# Shaping a nanobody against an ABC transporter domain

The target is an ABC transporter domain-containing protein. Its site is a mostly helical surface with adjoining loops, where small nonpolar side chains lie among charged ones.

Target sequence: MAAEVLLEARGLSKEYSAGTRVVDDVSFTIARGETLGLVGESGSGKSTVARMLLRLIEPSAGSLQYNGIDLLAAGPLQLRSMRRRMQIVFQDPFAALNPRMRVREILAEPFRIHGESHSATEGRLAAMLHEVDLEPEALNRFPHEFSGGQRQRINIARALALKPEFVVLDEPVSALDVSVGAQVVNLLKELQRTYGLTYLFISHSMPLVRYLCDRVAVMRHGRIVEIGNCVEVCDSPTHEYTRGLIAATPEIPHSISPNPM

Starting nanobody: QVQLQESGGGLVQAGGSLRLSCAASGRTSRVILIAWFRQTPGKEREFVAAIILDKGSTLYADSVKGRLTISRGNAKNTVSLQMNVLKPDDTAVYYCAAIERGNPGEFGYWGQGTQVTVSS

Predicted complex (target, then binder):
Amino acid sequence: MAAEVLLEARGLSKEYSAGTRVVDDVSFTIARGETLGLVGESGSGKSTVARMLLRLIEPSAGSLQYNGIDLLAAGPLQLRSMRRRMQIVFQDPFAALNPRMRVREILAEPFRIHGESHSATEGRLAAMLHEVDLEPEALNRFPHEFSGGQRQRINIARALALKPEFVVLDEPVSALDVSVGAQVVNLLKELQRTYGLTYLFISHSMPLVRYLCDRVAVMRHGRIVEIGNCVEVCDSPTHEYTRGLIAATPEIPHSISPNPM
Amino acid sequence: QVQLQESGGGLVQAGGSLRLSCAASGRTSRVILIAWFRQTPGKEREFVAAIILDKGSTLYADSVKGRLTISRGNAKNTVSLQMNVLKPDDTAVYYCAAIERGNPGEFGYWGQGTQVTVSS
């Protein structure tokens, strides 16, 4: 049976007031339970695409359907429901984690924002940390008391608080050393299986994309230049830009493979 | 289905002790956390303590710090709440509740409760 389309973008474009077209006629689909990689050099438009999918930035043109609903025409009730179902994990967990908040406050924030503060009990927050391999003692600590990998685990736990269907992973391990980044990527794979998540994975690391993604879209200058099955694109790229990206990327360490032990 | 059953409640004088027990039965393999809550008439349920079953890690509400201890019981899938130096303010119906893996945002299973009454 054909995989169910969760998200469909058609001709998405974004222009800022200076007349710069940062995203230009971008089209793709993401199937439920799929991981789509989005790769390209800095400035290619990847993060702008991601933010448009979440309606954090309004598209200048194009259409966007989520679960069969036209997100750009959605009324206030539908949009509120969509924002619970879609989340983002940002590259810099320091920017995403308020340094003046304890972890308990950070993890409770989604419940507070959505009027569900009564649901943010200590036990629930401890269970959220357990799912990302952190101990409940972390609830009383501040972000600076954690490593970069641990802060990213906290950020992931927060993103999953309201049980979203779709998660954008915006360079989630780029600030981490290779071995720590591999552990976080393995966590993301397990969470995808456990929660039934659909991912958009933004990365400049072709080895990580090859490891995690089912399909990959390659972006340059605001356009998708190549999209397809991840292994085929990585092993037999059809576009010169894609070949350059692959050639610049070292091999994935053995420790990222599905069963390293 | 998971079923939870509390026991050990009763009447005690201030300064006394009680030991509550929560027994989990049914499909318990996916239960990751058991917690205690309490409720006095006219108020919302209040979190008391929780334990993560696989590692034994615990946490407590500030209102009960130093007086209550949650632990795994002798039998598998049993959790105990040792309550010491009890105060009249601890009078409540005590409930155990459980969270299962994949649903950490929800206490999906609750016991029927056991009454604890602390007299002056």
């Amino acid at each position: 049976m054909a995989a169910e389309v969760l998200l469909e973008a058609r001709g998405l474009s974004k222009e800022y007031s200076a007349g710069t077209r940062v995203v230009d006629d971008v089209s793709f689909t993401i199937a439920r339970g799929e991981t789509l990689g989005l790769v390209g050099e800095s400035g290619s438009g990847k993060s702008t695409v991601a933010r448009m999918l979440l309606r954090l930035i309004e598209p200048s043109a194009g259409s966007l359907q989520y679960n069969g609903i036209d997100l750009l025409a959605a009324g206030p009730l539908q949009l509120r429901s969509m924002r619970r179902r879609m989340q983002i994990v940002f590259q810099d967990p320091f920017a995403a984690l308020n340094p003046r908040m304890r972890v308990r406050e950070i993890l409770a924030e989604p419940f507070r924002i959505h009027g569900e503060s009564h649901s943010a009990t200590e036990g629930r927050l401890a269970a959220m940390l357990h799912e990302v391999d952190l101990e409940p003692e972390a609830l009383n600590r501040f972000p600076h008391e954690f490593s970069g990998g641990q802060r990213q685990r906290i950020n992931i736990a927060r993103a999953l608080a309201l049980k979203p269907e779709f998660v954008v992973l915006d360079e989630p391990v780029s600030a981490l050393d290779v071995s720590v980044g591999a552990q976080v990527v393995n966590l993301l794979k397990e969470l995808q299986r456990t929660y039934g998540l659909t991912y958009l994975f933004i990365s400049h690391s072709m080895p990580l994309v090859r490891y995690l993604c089912d399909r990959v879209a390659v972006m340059r200058h605001g356009r998708i230049v190549e999209i397809g099955n991840c292994v085929e694109v990585c092993d037999s790229p059809t576009h010169e830009y894609t070949r350059g990206l692959i050639a610049a990327t070292p091999e994935i360490p053995h420790s990222i493979s599905p069963n390293p032990m | 289905q998971v079923q939870l059953q509390e026991s050990g409640g009763g009447l005690v004088q201030a300064g006394g002790s009680l030991r509550l027990s929560c027994a989990a039965s049914g499909r318990t393999s996916r239960v990751i956390l058991i917690a205690w809550f309490r409720q006095t008439p006219g108020k919302e349920r209040e979190f008391v303590a929780a334990i993560i079953l696989d590692k034994g890690s615990t946490l407590y509400a500030d209102s009960v710090k130093g007086r209550l201890t949650i632990s795994r019981g002798n039998a598998k899938n049993t959790v105990s709440l040792q309550m010491n130096v009890l105060k009249p303010d601890d009078t409540a119906v005590y409930y155990c509740a459980a969270i299962e893996r994949g649903n950490p945002g929800e206490f999906g299973y609750w016991g029927q409760g056991t009454q604890v009454t602390v007299s002056s």

Residues are numbered sequentially along each chain, not by an antibody scheme. All structures and outcomes here are computed predictions, unverified by measurement. Each trial makes one edit to the working design, the best so far, and is compared with it.

## CDR3 at the target's E131

The binder's G102 hydrogen-bonds through its backbone to the target's E131. Is the effect of G102→K on affinity positive, negative, or null?

Strongly negative, the prediction says, and no reliable pose emerges. Lysine might seem a natural partner for glutamate, but a backbone this close to the target probably leaves little room for a long side chain.

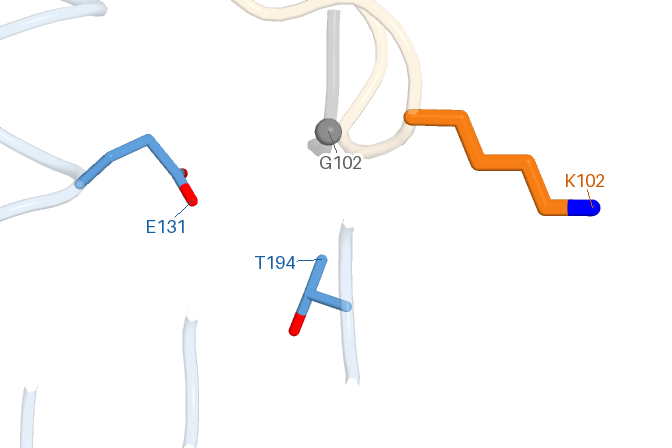
G102→K near the target's E131 and T194, with the old side chain gray, the new one orange and target residues blue. Throughout, dashed lines are the polar contacts of just the one model drawn; the text counts only contacts that most of the models share.

How would you characterise G102→R, which puts another positive side chain at that same backbone contact?

Very unfavourable: predicted binding suffers, and the nanobody again has no trustworthy placement. Glycine's small size or backbone freedom seems to matter more than a complementary charge, so G102 stays.

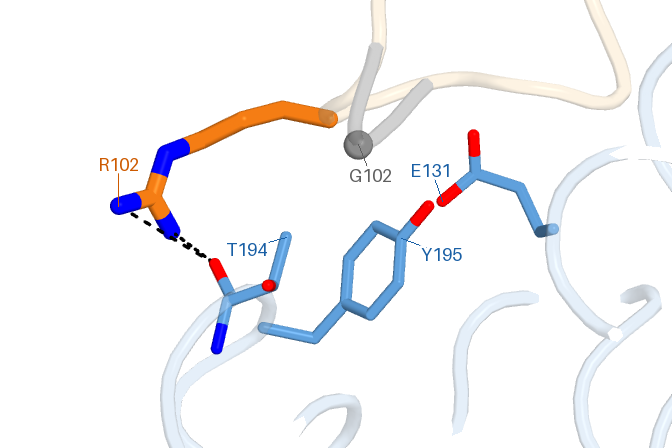
G102→R with the target's E131, T194 and Y195.

## CDR2 at the target's E135

The binder's S57 hydrogen-bonds to the target's E135 and rests against P136. What is the effect of S57→L?

Negative. Predicted binding falls, and the pose is uncertain. Leucine has no hydroxyl to offer E135, and it likely brings unwelcome nonpolar bulk beside that charge.

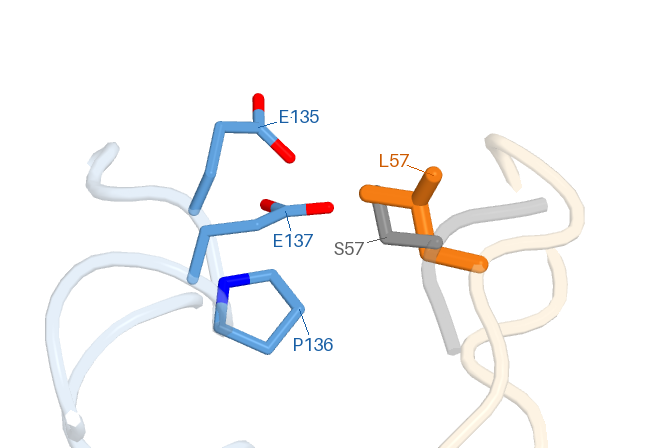
S57→L with the target's E135, P136 and E137.

## CDR3 along the helical face

The binder's P104 nestles among the target's A127, M128, E131 and Y195. Could P104→E give a tighter hold?

No, the predicted hold is far looser, with no dependable pose. The edit probably sacrifices the ring's packing and rigidity while pushing a negative charge toward E131.

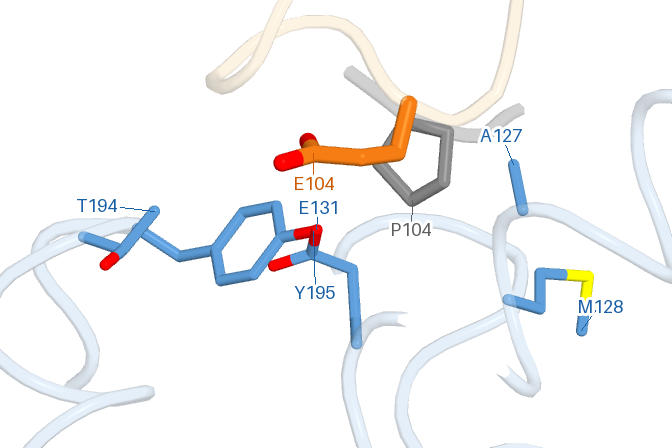
P104→E with the target's A127, M128, E131, T194 and Y195.

Further along CDR3, F107 lies against the target's G123. Which binds more tightly, the F107→Y variant or the working design?

The variant, by a wide predicted margin, and it becomes the working design. Y107 now leans on the target's R124. Tyrosine keeps the aromatic ring and adds a hydroxyl, which plausibly suits this polar stretch.

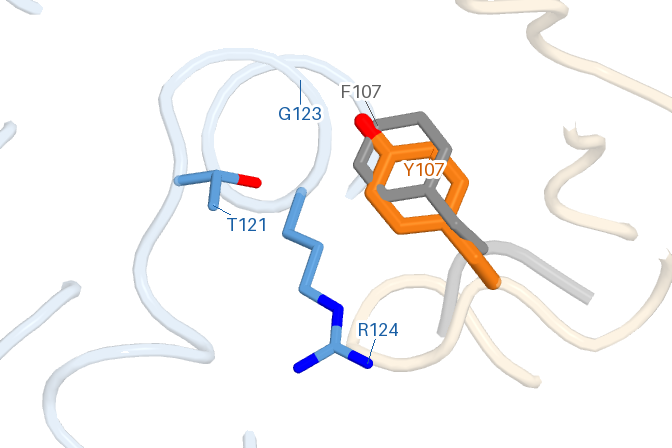
F107→Y with the target's T121, G123 and R124.

## Around the target's H130 and E131

In CDR2, I52 sits against the target's H130. Would I52→S strengthen the grip?

No, the modelled grip weakens greatly, and no convincing pose is found. Serine is probably too small and polar to replace a branched hydrocarbon against the histidine ring.

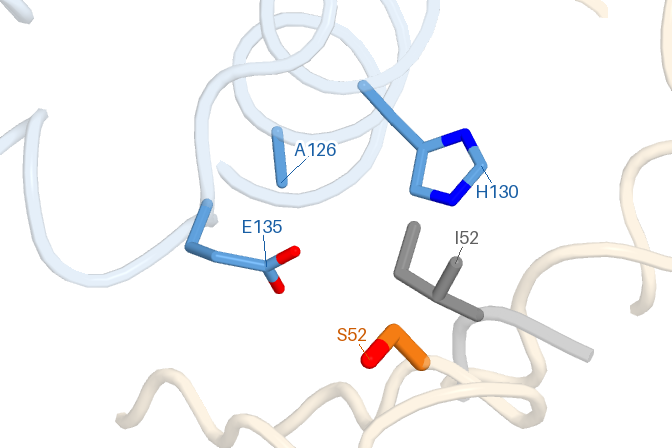
I52→S with the target's A126, H130 and E135.

In CDR3, R101 forms a salt bridge with the target's E131 and touches T194. Does R101→L raise affinity, lower it, or leave it alone?

It lowers predicted affinity sharply and leaves the pose unresolved. Leucine lacks arginine's reach and positive charge, both of which may suit this acidic neighbourhood.

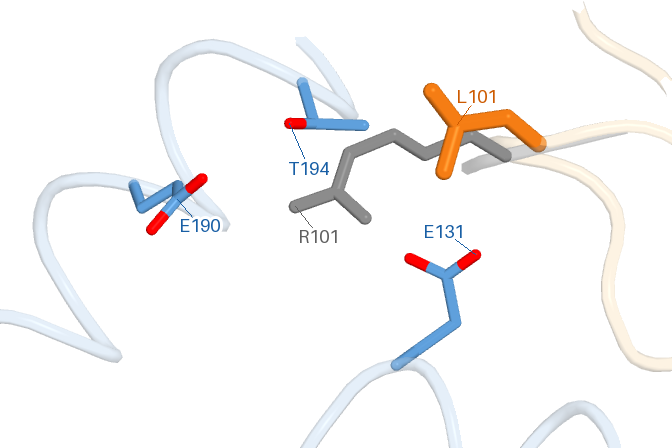
R101→L with the target's E131, E190 and T194.

Back at the contact between the binder's I52 and the target's H130, how would you characterise I52→F?

Highly unfavourable for predicted binding, even though F52 reaches the target's A126, A127 and P136 as well as H130. Touching more residues need not mean fitting better: the large ring may crowd a space suited to a compact side chain.

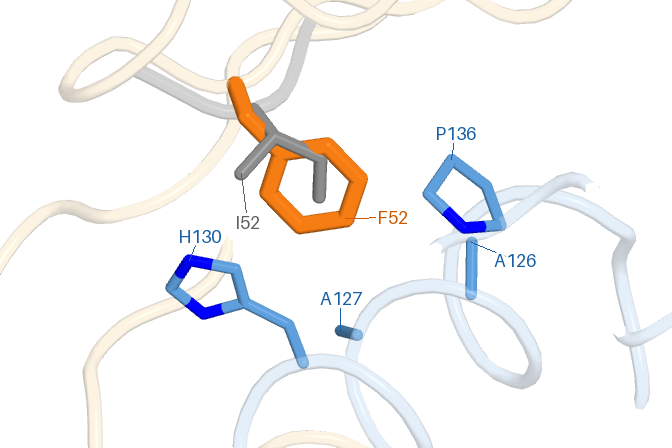
I52→F with the target's A126, A127, H130 and P136.

## CDR3 near the target's R124 and K163

The binder's E106 makes a salt bridge with the target's K163. What does the charge reversal E106→K do to binding?

Positive is the predicted verdict, and K106 is carried forward. The salt bridge disappears and the lysine only grazes the target's R124, so the contacts do not explain the gain.

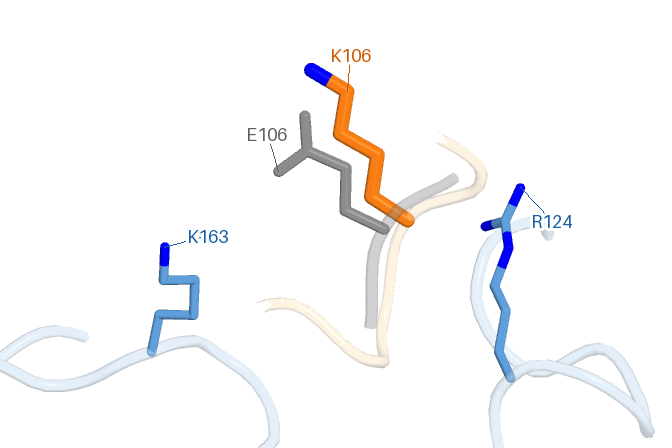
E106→K with the target's R124 and K163.

The binder's Y107 rests on the target's R124. Could Y107→F, restoring the original residue, tighten the hold now that its neighbour has changed?

No, the computed hold is looser, so tyrosine stays. F107 touches both G123 and R124, which suggests that ring contact alone is not enough and that the hydroxyl supplies the advantage.

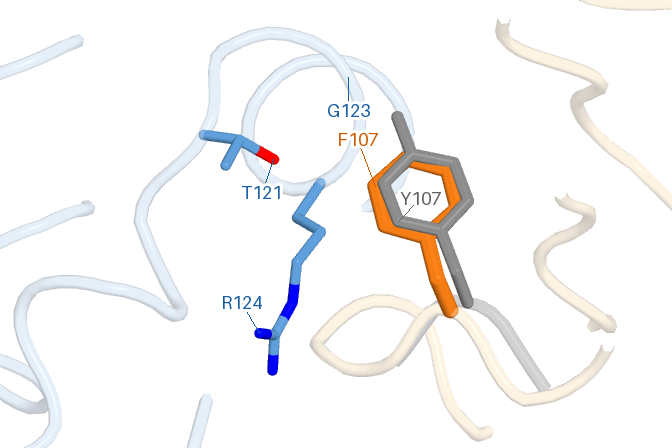
Y107→F with the target's T121, G123 and R124.

The binder's G105 only brushes the target's F111 and R124. Between the G105→T variant and the working design, which binds more tightly?

The variant is predicted to, and it takes over as the working design. T105 fits against the target's F111 and M128, and its backbone hydrogen-bonds to R124. Nearby, the binder's N103 goes from simply touching the target's K163 to hydrogen-bonding with it. Threonine likely fills space that glycine leaves empty and may steady the loop.

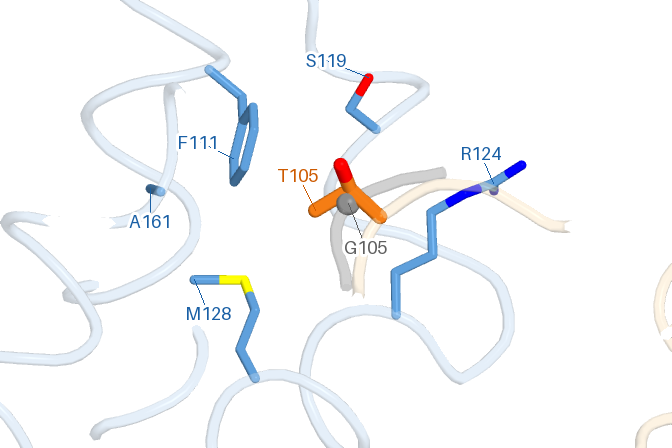
G105→T with the target's F111, S119, R124, M128 and A161.

## From the target's H130 to Y195

The binder's I52 still lies against the target's H130. Would I52→V strengthen the grip?

No, predicted binding stays roughly where it was, and isoleucine is kept. V52 preserves the H130 contact. Taken with serine and phenylalanine, this suggests a position that needs a modest, branched, nonpolar side chain.

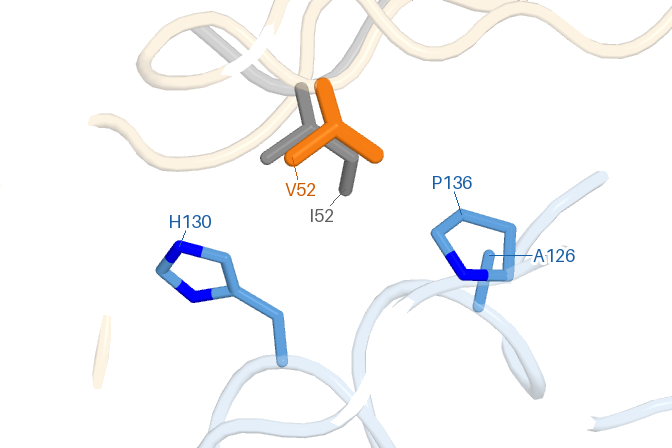
I52→V with the target's A126, H130 and P136.

In the working design, R101 now touches the target's T194 without the salt bridge to E131. Is the effect of R101→L in this setting positive, negative, or null?

Strongly negative in the model, although L101 contacts both E131 and T194. The contacts alone do not account for the loss; arginine's charge may help even without a direct bridge.

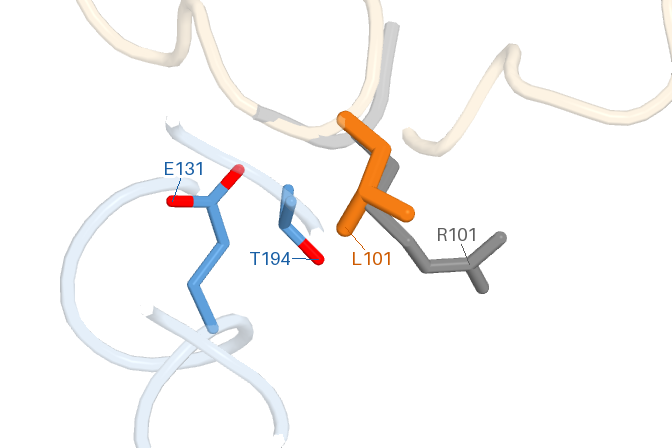
R101→L with the target's E131 and T194.

The binder's P104 remains seated among the target's A127, M128, E131 and Y195. How would you characterise P104→G?

Very unfavourable: predicted binding drops steeply. G104 keeps just a faint touch on Y195, and a new hydrogen bond from the binder's T105 to the backbone of the target's A161 does not compensate. As with glutamate, losing proline's shape and stiffness is the likely cost.

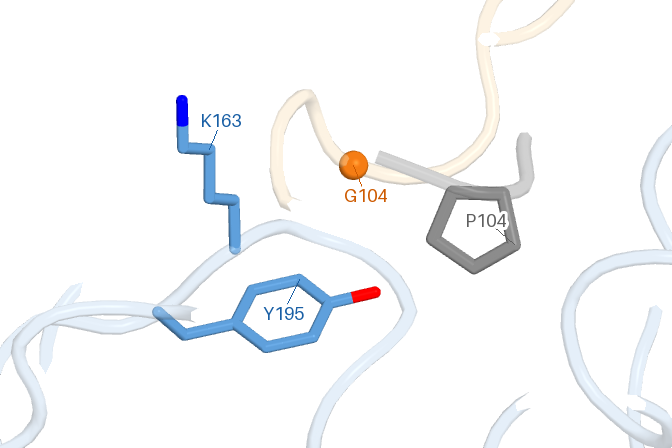
P104→G with the target's K163 and Y195, the old binder laid onto the new pose.

## What this surface asks of a binder

The best design carries F107→Y, E106→K and G105→T. It is predicted to bind far better than the starting nanobody, with a confidently modelled interface.

Final nanobody: QVQLQESGGGLVQAGGSLRLSCAASGRTSRVILIAWFRQTPGKEREFVAAIILDKGSTLYADSVKGRLTISRGNAKNTVSLQMNVLKPDDTAVYYCAAIERGNPTKYGYWGQGTQVTVSS

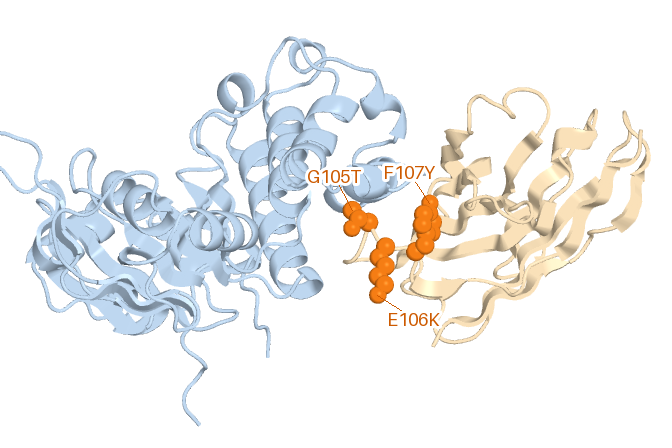
The final complex, with the target pale blue, the binder pale orange and the side chains that differ from the start as orange spheres.

In CDR3, the predictions favor arginine at 101, glycine at 102 against the target's E131, and proline at 104 among A127, M128 and Y195. They favor threonine at 105 against the target's F111 and M128. At 107 they favor tyrosine, which in the final model lies on the target's R124 and hydrogen-bonds to the backbone of E122. Lysine is preferred to glutamate at 106, for unclear reasons.

In CDR2, the predictions favor isoleucine or valine at 52 against the target's H130, and a small hydrogen-bonding serine at 57 beside E135.

They argue against long positive side chains at 102, leucine at 57 or 101, glutamate or glycine at 104, and serine or phenylalanine at 52. On this surface, a side chain's fit appears to be a better guide than extra contacts or a tempting charge pair.